Scientist: The target is a bacterial putative zinc ribbon domain-containing protein: MDFCQSCGMPLENPGDHGTGSDGGIDNDYWCHCLVAGRFTEPDITMEEMIDKVVGYMENHADIPKGQARPMLVTFMPTLKRWKGEGYFPPTLKHKN

The starting nanobody, numbered sequentially along its chain, is: EVQLVESGGGLVQAGGSLRLSCVASGIGASLNFAAWYRQPPGNERDWVATILGDVTQYADSVKGRFTVSRDNAKNTLYLQMNSLEPEDTATYYCWDFSRKIWGQGTLVTVSS

Predicted structure:
Amino acid sequence: MDFCQSCGMPLENPGDHGTGSDGGIDNDYWCHCLVAGRFTEPDITMEEMIDKVVGYMENHADIPKGQARPMLVTFMPTLKRWKGEGYFPPTLKHKN
Amino acid sequence: EVQLVESGGGLVQAGGSLRLSCVASGIGASLNFAAWYRQPPGNERDWVATILGDVTQYADSVKGRFTVSRDNAKNTLYLQMNSLEPEDTATYYCWDFSRKIWGQGTLVTVSS
């Protein structure tokens, strides 16, 4: 994927990608979001992730204060991690 | 150095259409991760649309009327604006996520 499915970070180079459970390159997540098939912050909520990314963009990107959040509140729910209430969506959620 | 230059703004009647362009120039220029923002007169700059690779997102106020697209061969981002309303009057800005730079803006005025 062209961007991290957890935080939205662009994945422009092979080194930007996270790793799967077999240690291979993951196609969907950033290297600081997914390590060995596990999220580095498994309990973070989508709203908390939005707050983190807003803070990052306002402090480290040249986006004026208040200009990142409207985009992120629209964008973040579309990511694979956050579809279905802001946690890793179980394909077979509570089947039993 | 990479610069962004917006163009295509102007005066248009309500119900009309315009296509804005944002050209990225300079060595290594690309617009693979980019957005359109707009600043209505006397108001804050508001998000309009984002393109991240092949994925597009739109603010609710423009969804179905505006389309963002990119021509990689020309390093150009487009915003097709249809069914324009007076509330769309604003200076429109291009933003490059990778280089964290803004364009200078292009003014769109929609008259009733």

Colleague: Every structure and outcome here is a computed prediction, not a measurement.

Scientist: Does F33K with G53D favour or disfavour binding?

Colleague: It disfavours predicted binding. In the binder's CDR1, F33 lies against target D2, P10 and E12, while G53 in CDR2 grazes D2. The variant has no reliable placement, so losing the ring and adding an acid near D2 are both only suspects.

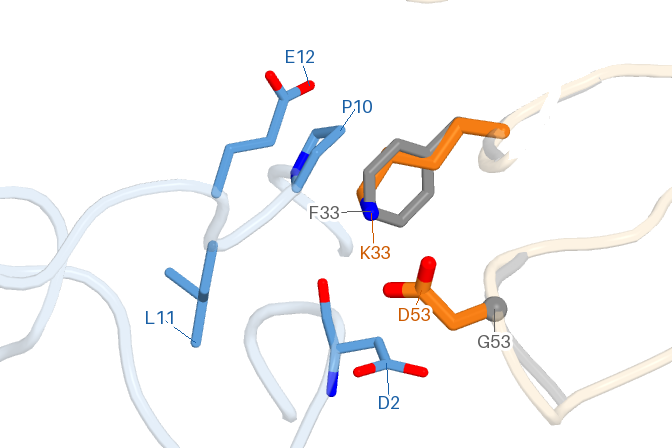
F33K and G53D laid onto the earlier pose near target D2, P10 and E12, with old side chains gray, new ones orange and target residues blue. Only one of the repeated predictions is pictured each time, with dashes for its possible hydrogen bonds; the text goes by what most predictions agree on, which may be fewer bonds.

Scientist: What consequence do F33K, L52M and Y58H have?

Colleague: Predicted binding weakens. In CDR2, L52 originally meets target F3 and F75, and Y58 brushes T74. Again no trustworthy pose emerges. F33K is common to both variants, but is never tested alone.

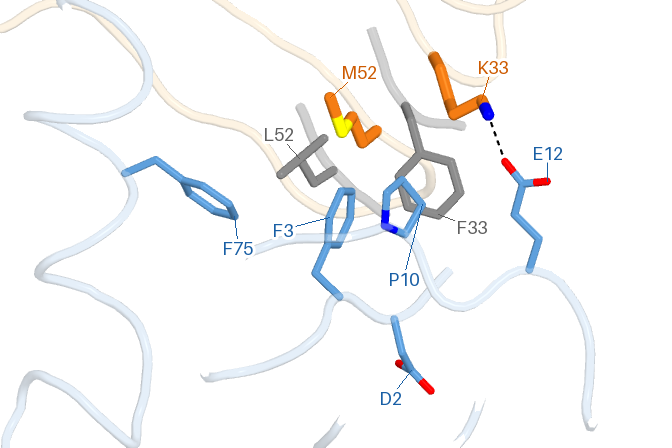
F33K and L52M near target D2, F3, P10, E12 and F75.

Scientist: Judge L52F with Q57F: does binding drop?

Colleague: No, it is predicted to climb, and this becomes the parent sequence. F52 keeps target F3 and F75 and adds P10. Also in CDR2, Q57 meets only target F75, whereas F57 covers M71 and T74 too. Broader nonpolar coverage probably helps, although framework Y37 stops packing against target Q67.

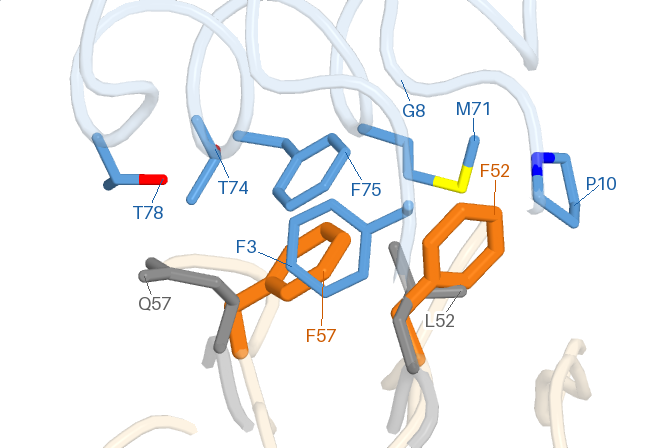
Q57F and L52F with target F3, P10, M71, T74 and F75.

Scientist: Are G53F, Y58R and F97L worth making?

Colleague: Probably not; binding is predicted to fall. F53 gains contact with target D2, and position 58 still skims T74. In CDR3, F97 rests on target M57, which leucine hardly reaches. Binder S98 loses its hydrogen bond to target E12, though K100 gains one to H60's backbone. The looser CDR3 packing may be the cost.

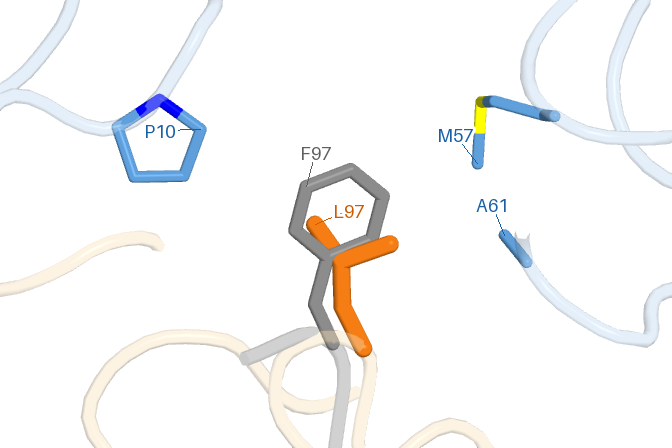
F97L with target P10, M57 and A61.

Scientist: Should F33W with F97S count as a gain-of-binding variant?

Colleague: No, it shows a large predicted loss, with no dependable pose. Tryptophan may crowd the spot beside target P10, while serine removes the ring that covers target M57.

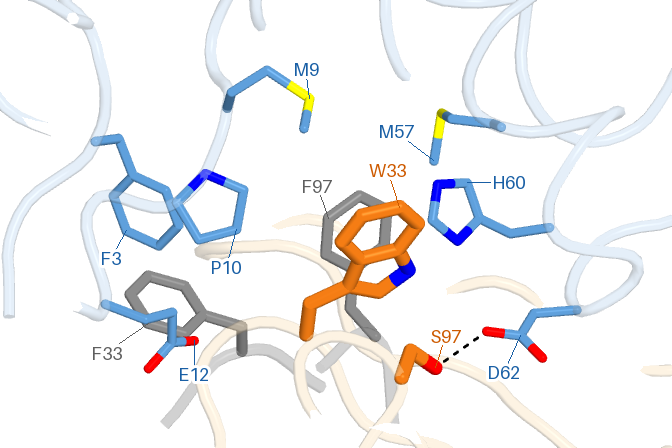
F33W and F97S near target P10, E12 and M57.

Scientist: Do F52L, G53V and F57R favour binding?

Colleague: They strongly disfavour it in the prediction, and the binder's position becomes uncertain. Both rings on target F75 disappear. The starting design accommodates L52, so I suspect the charged R57 beside target M71 and F75, or valine restricting the loop at the formerly contact-free G53.

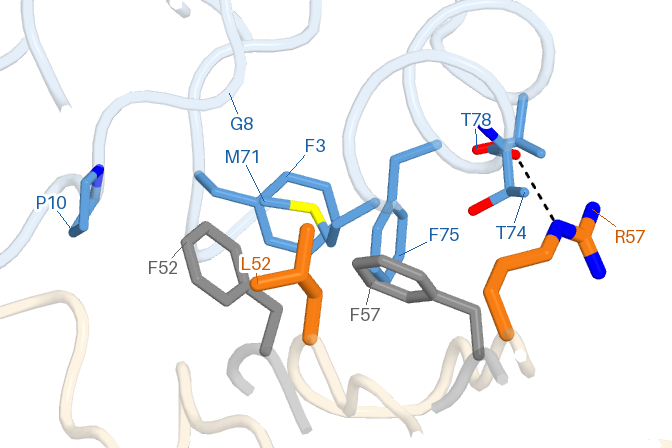
F57R and F52L near target F3, M71, T74 and F75.

Scientist: What happens with T50L and F57H?

Colleague: Predicted binding strengthens, and both edits enter the parent sequence. In CDR2, T50 meets target M71, while L50 spans M71 and F75. H57 gives up M71, keeps T74 and F75, and adds T78. Leucine plausibly fills the greasy part of this helix face, while the more polar ring suits its threonines.

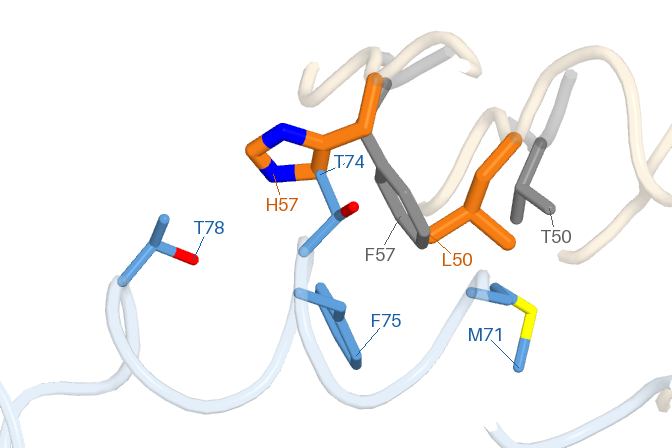
F57H and T50L with target M71, T74, F75 and T78.

Scientist: Does binding drop with F52Y and Y58H?

Colleague: Yes, the predicted drop is steep. Y52 keeps target F3 and F75 but trades P10 for L79, and H58 loses the faint T74 contact. Nearby, binder F33 leaves target D2 and E12 for F75, and binder V55 leaves F3. The added hydroxyl may fit this nonpolar patch poorly.

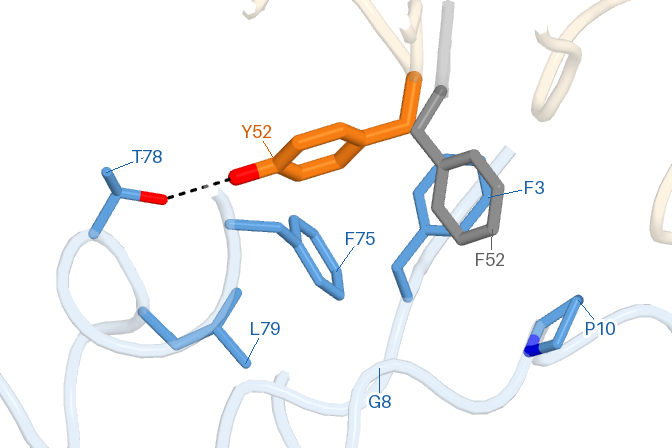
F52Y with target F3, P10, F75 and L79.

Scientist: How about F97H with S98E? Worth it?

Colleague: Probably not; predicted binding falls sharply, and no convincing pose remains. In the parent sequence, F97 sits against target M57 and M71, and S98 hydrogen-bonds to target E12. Histidine may be too polar for those methionines, and glutamate could repel E12.

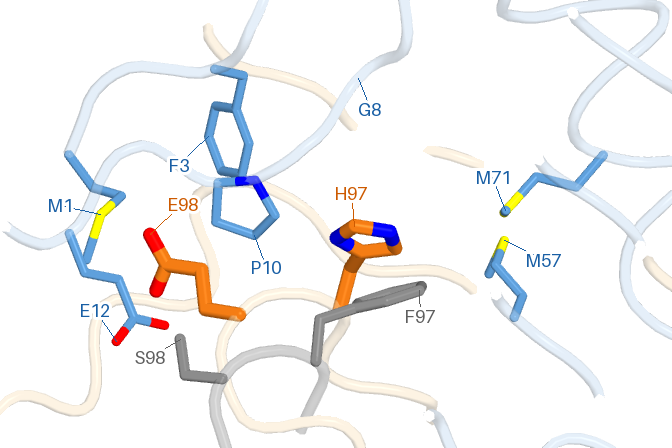
F97H and S98E near target E12, M57 and M71.

Scientist: Is A35M, F52V and I101S a gain-of-binding combination?

Colleague: Yes, a large predicted gain, and all are carried forward. In CDR1, M35 reaches target M71, where alanine has no steady contact. V52 releases P10 but holds F3 and F75. In CDR3, S101 just brushes target D62, replacing an isoleucine off the interface.

Binder F33 sheds target D2, F3 and E12, but CDR3 engages more: W95 adds target M57 and a hydrogen bond to A61's backbone, and F97 adds M9. The surfaces may nest better, though no single edit can take the credit.

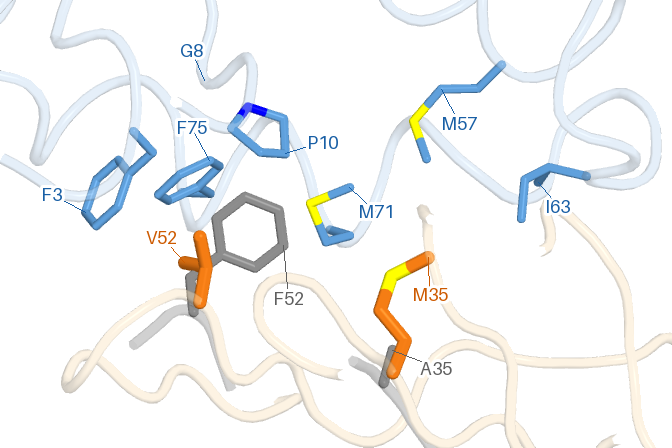
F52V and A35M with target F3, P10, M71 and F75.

Scientist: Do V55M, W95V and K100M favour or disfavour binding?

Colleague: They heavily disfavour modelled binding. CDR2's position 55 still meets target F3, and CDR3's M100 adds I63 to its A61 contact. But valine loses tryptophan's whole hold on target M57, A61 and I63, hydrogen bond included, which seems the likeliest cause. Binder F97 also slips off target M9 and Y56.

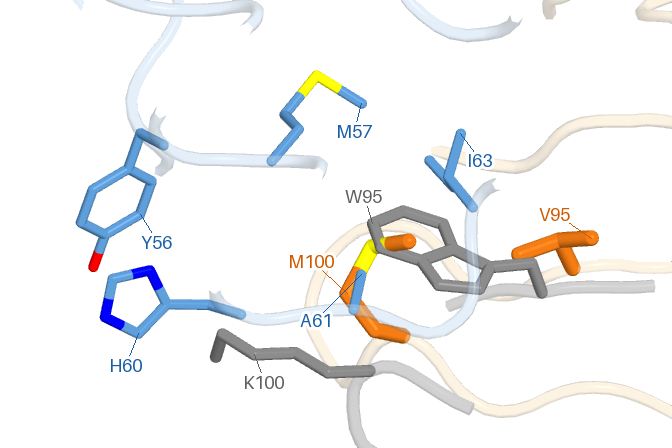
K100M and W95V with target M57, A61 and I63.

Scientist: What follows from K100R with S101F?

Colleague: Binding is expected to weaken. R100 keeps lysine's contact with target A61 and adds a hydrogen bond to Y56, while F101, like serine, only grazes D62. These contacts don't explain the loss.

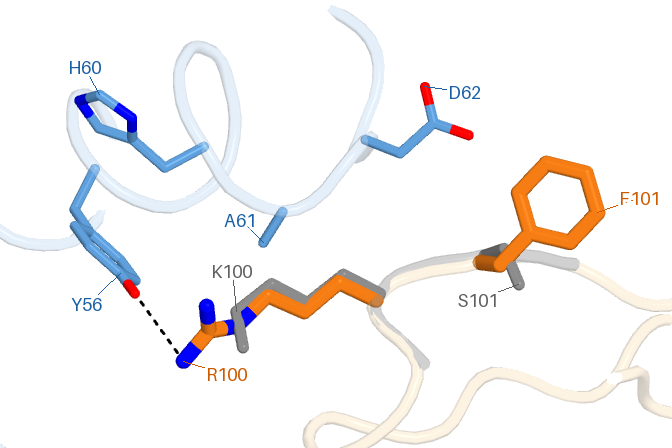
K100R and S101F with target Y56, A61 and D62.

Scientist: Judge V52N with D54E: does binding drop?

Colleague: Yes, in the prediction it does. N52 retains target F3 but loses F75, suggesting that an amide suits these aromatic rings poorly. In CDR2, D54 sits near the similarly charged target D2; E54 only skims it, but remains acidic. Binder W95 also loses packing against target A61, and F97 against M9.

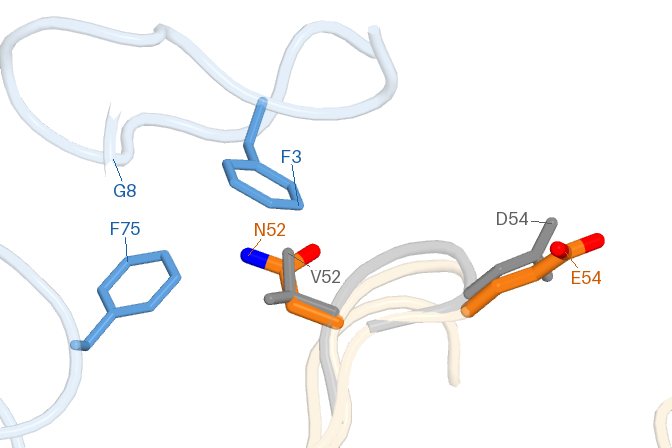
V52N and D54E with target F3 and F75.

Scientist: Are F33Y and Y58R worthwhile?

Colleague: Not for binding; little change is expected, and the parent sequence stays. Either ring at 33 lies on target P10, and either side chain at 58 hardly reaches T74, which probably explains the tolerance.

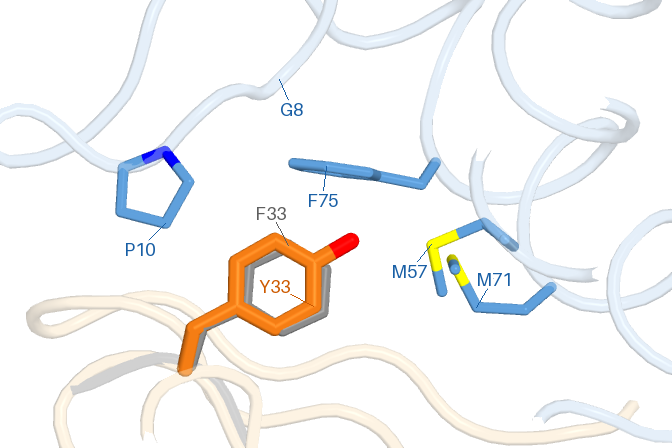
F33Y with target P10, M57, M71 and F75.

Scientist: Does the S30N, L50T variant gain binding?

Colleague: No, it loses a great deal of predicted binding. In CDR1, S30 hydrogen-bonds to target E12, which asparagine merely brushes. Threonine at 50 loses target F75 and scarcely reaches M71. That fits the earlier gain with leucine, although the lost hydrogen bond may matter too.

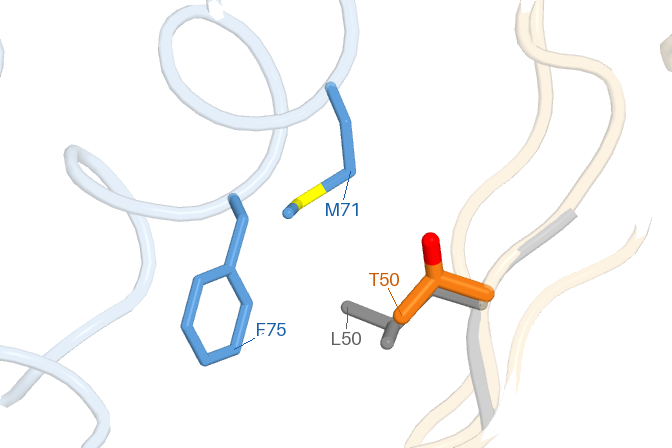
L50T with target M71 and F75.

Scientist: Do F33R, H57Y and K100D favour binding?

Colleague: They markedly disfavour predicted binding. R33 exchanges packing on target P10 for a salt bridge to E12. Y57 keeps histidine's contacts and adds a hydrogen bond to T78. D100 leaves target A61 and grazes the acidic D62, while binder W95 loses its hydrogen bond to A61. The new polar bonds apparently cannot offset the losses.

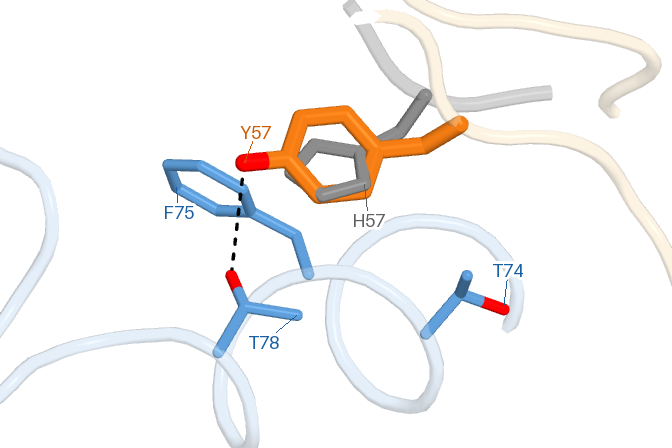
H57Y with target T74, F75 and T78.

Scientist: What do N32M, W95R and F97Y do to binding?

Colleague: It becomes much weaker in the model. In CDR1, M32 loses asparagine's hydrogen bond to the target's D2 backbone. R95 bonds to the backbone of target A61 and D62 and retains I63, but stops packing against M57 and A61. Y97 keeps P10 while losing M9 and Y56. Polar groups seem a poor substitute for this close nonpolar fit.

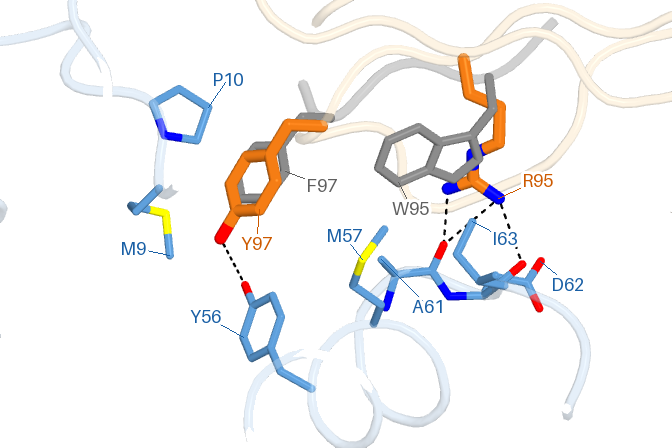
F97Y and W95R with target M9, P10, Y56, M57, A61, D62 and I63.

Scientist: With L50G and S101E, does binding drop?

Colleague: Yes, predicted binding drops a long way. Glycine abandons target M71 and F75, probably leaving a hollow, and binder H57 loses target T78. E101 no longer brushes target D62, perhaps because the acids repel.

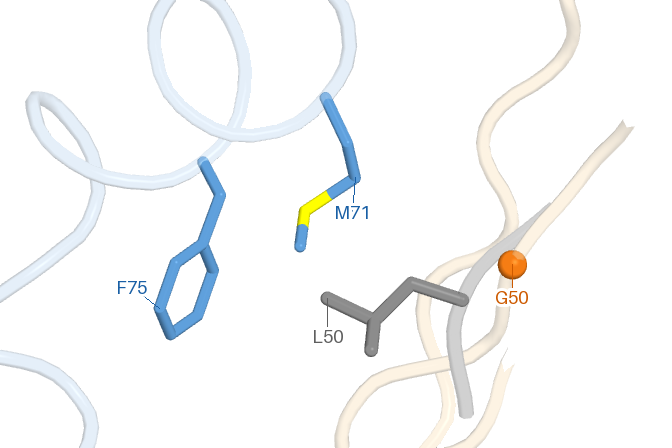
L50G with target M71 and F75.

Scientist: Is combining F33Y, W95D and S101R worth it?

Colleague: Probably not; a severe fall is predicted, with no reliable pose. F33Y is tolerated alongside Y58R, and position 101 is peripheral. That points toward W95D, which swaps the large ring against target M57, A61 and I63 for a small acid.

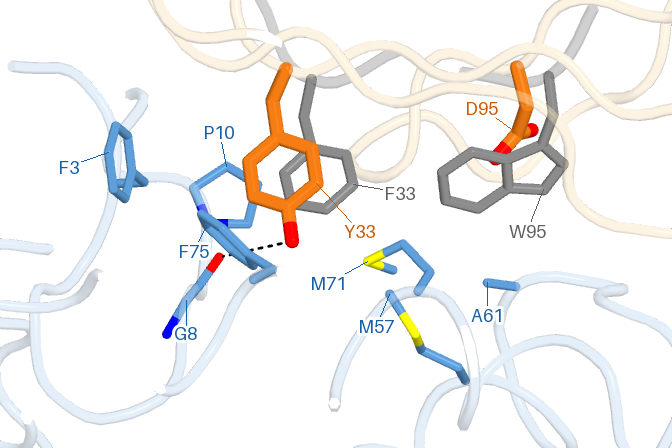
F33Y and W95D near target P10, M57 and A61.

Scientist: Which design is best overall?

Colleague: The one differing from the start by A35M, T50L, L52V, Q57H and I101S. Its predicted binding is far stronger, and its interface is modelled with confidence: EVQLVESGGGLVQAGGSLRLSCVASGIGASLNFAMWYRQPPGNERDWVALIVGDVTHYADSVKGRFTVSRDNAKNTLYLQMNSLEPEDTATYYCWDFSRKSWGQGTLVTVSS

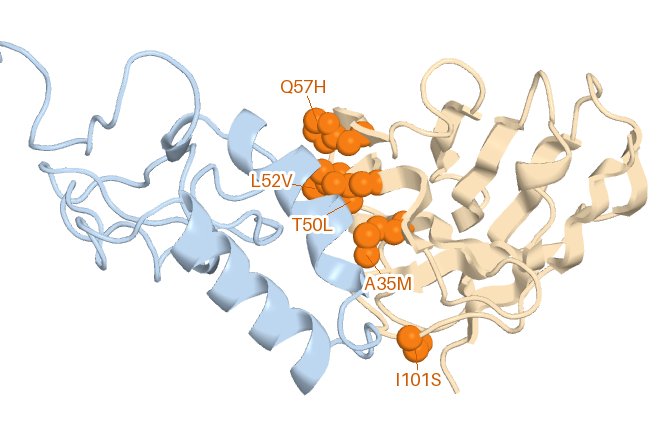
The final complex, with the target pale blue, the binder pale orange and side chains that differ from the start as orange spheres.

Scientist: So what does this target want from a binder?

Colleague: The predictions favour well-fitted nonpolar coverage, though the edits come in groups, so individual preferences are inferences. Target M71 and F75 suit methionine at binder 35 and leucine at 50. Binder V52 bridges target F3 and F75, and H57 lies along target T74, F75 and T78. Keep binder W95 against target M57, A61 and I63, F97 against M9, P10 and Y56, and phenylalanine or tyrosine at 33 against P10.

In the binder's framework, W47 covers target P70, M71 and T74, Y37 and E44 hydrogen-bond to Q67, and W102 holds D62 to P64. Small polar side chains at binder 30 and 32 hydrogen-bond to target E12 and D2.

The predictions argue against shrinking binder 50, 95 or 97, putting polar groups at 52 or 97, placing charges at 33 or 95, and adding acids near target D2, E12 or D62. An extra hydrogen bond or salt bridge is no assurance of a gain.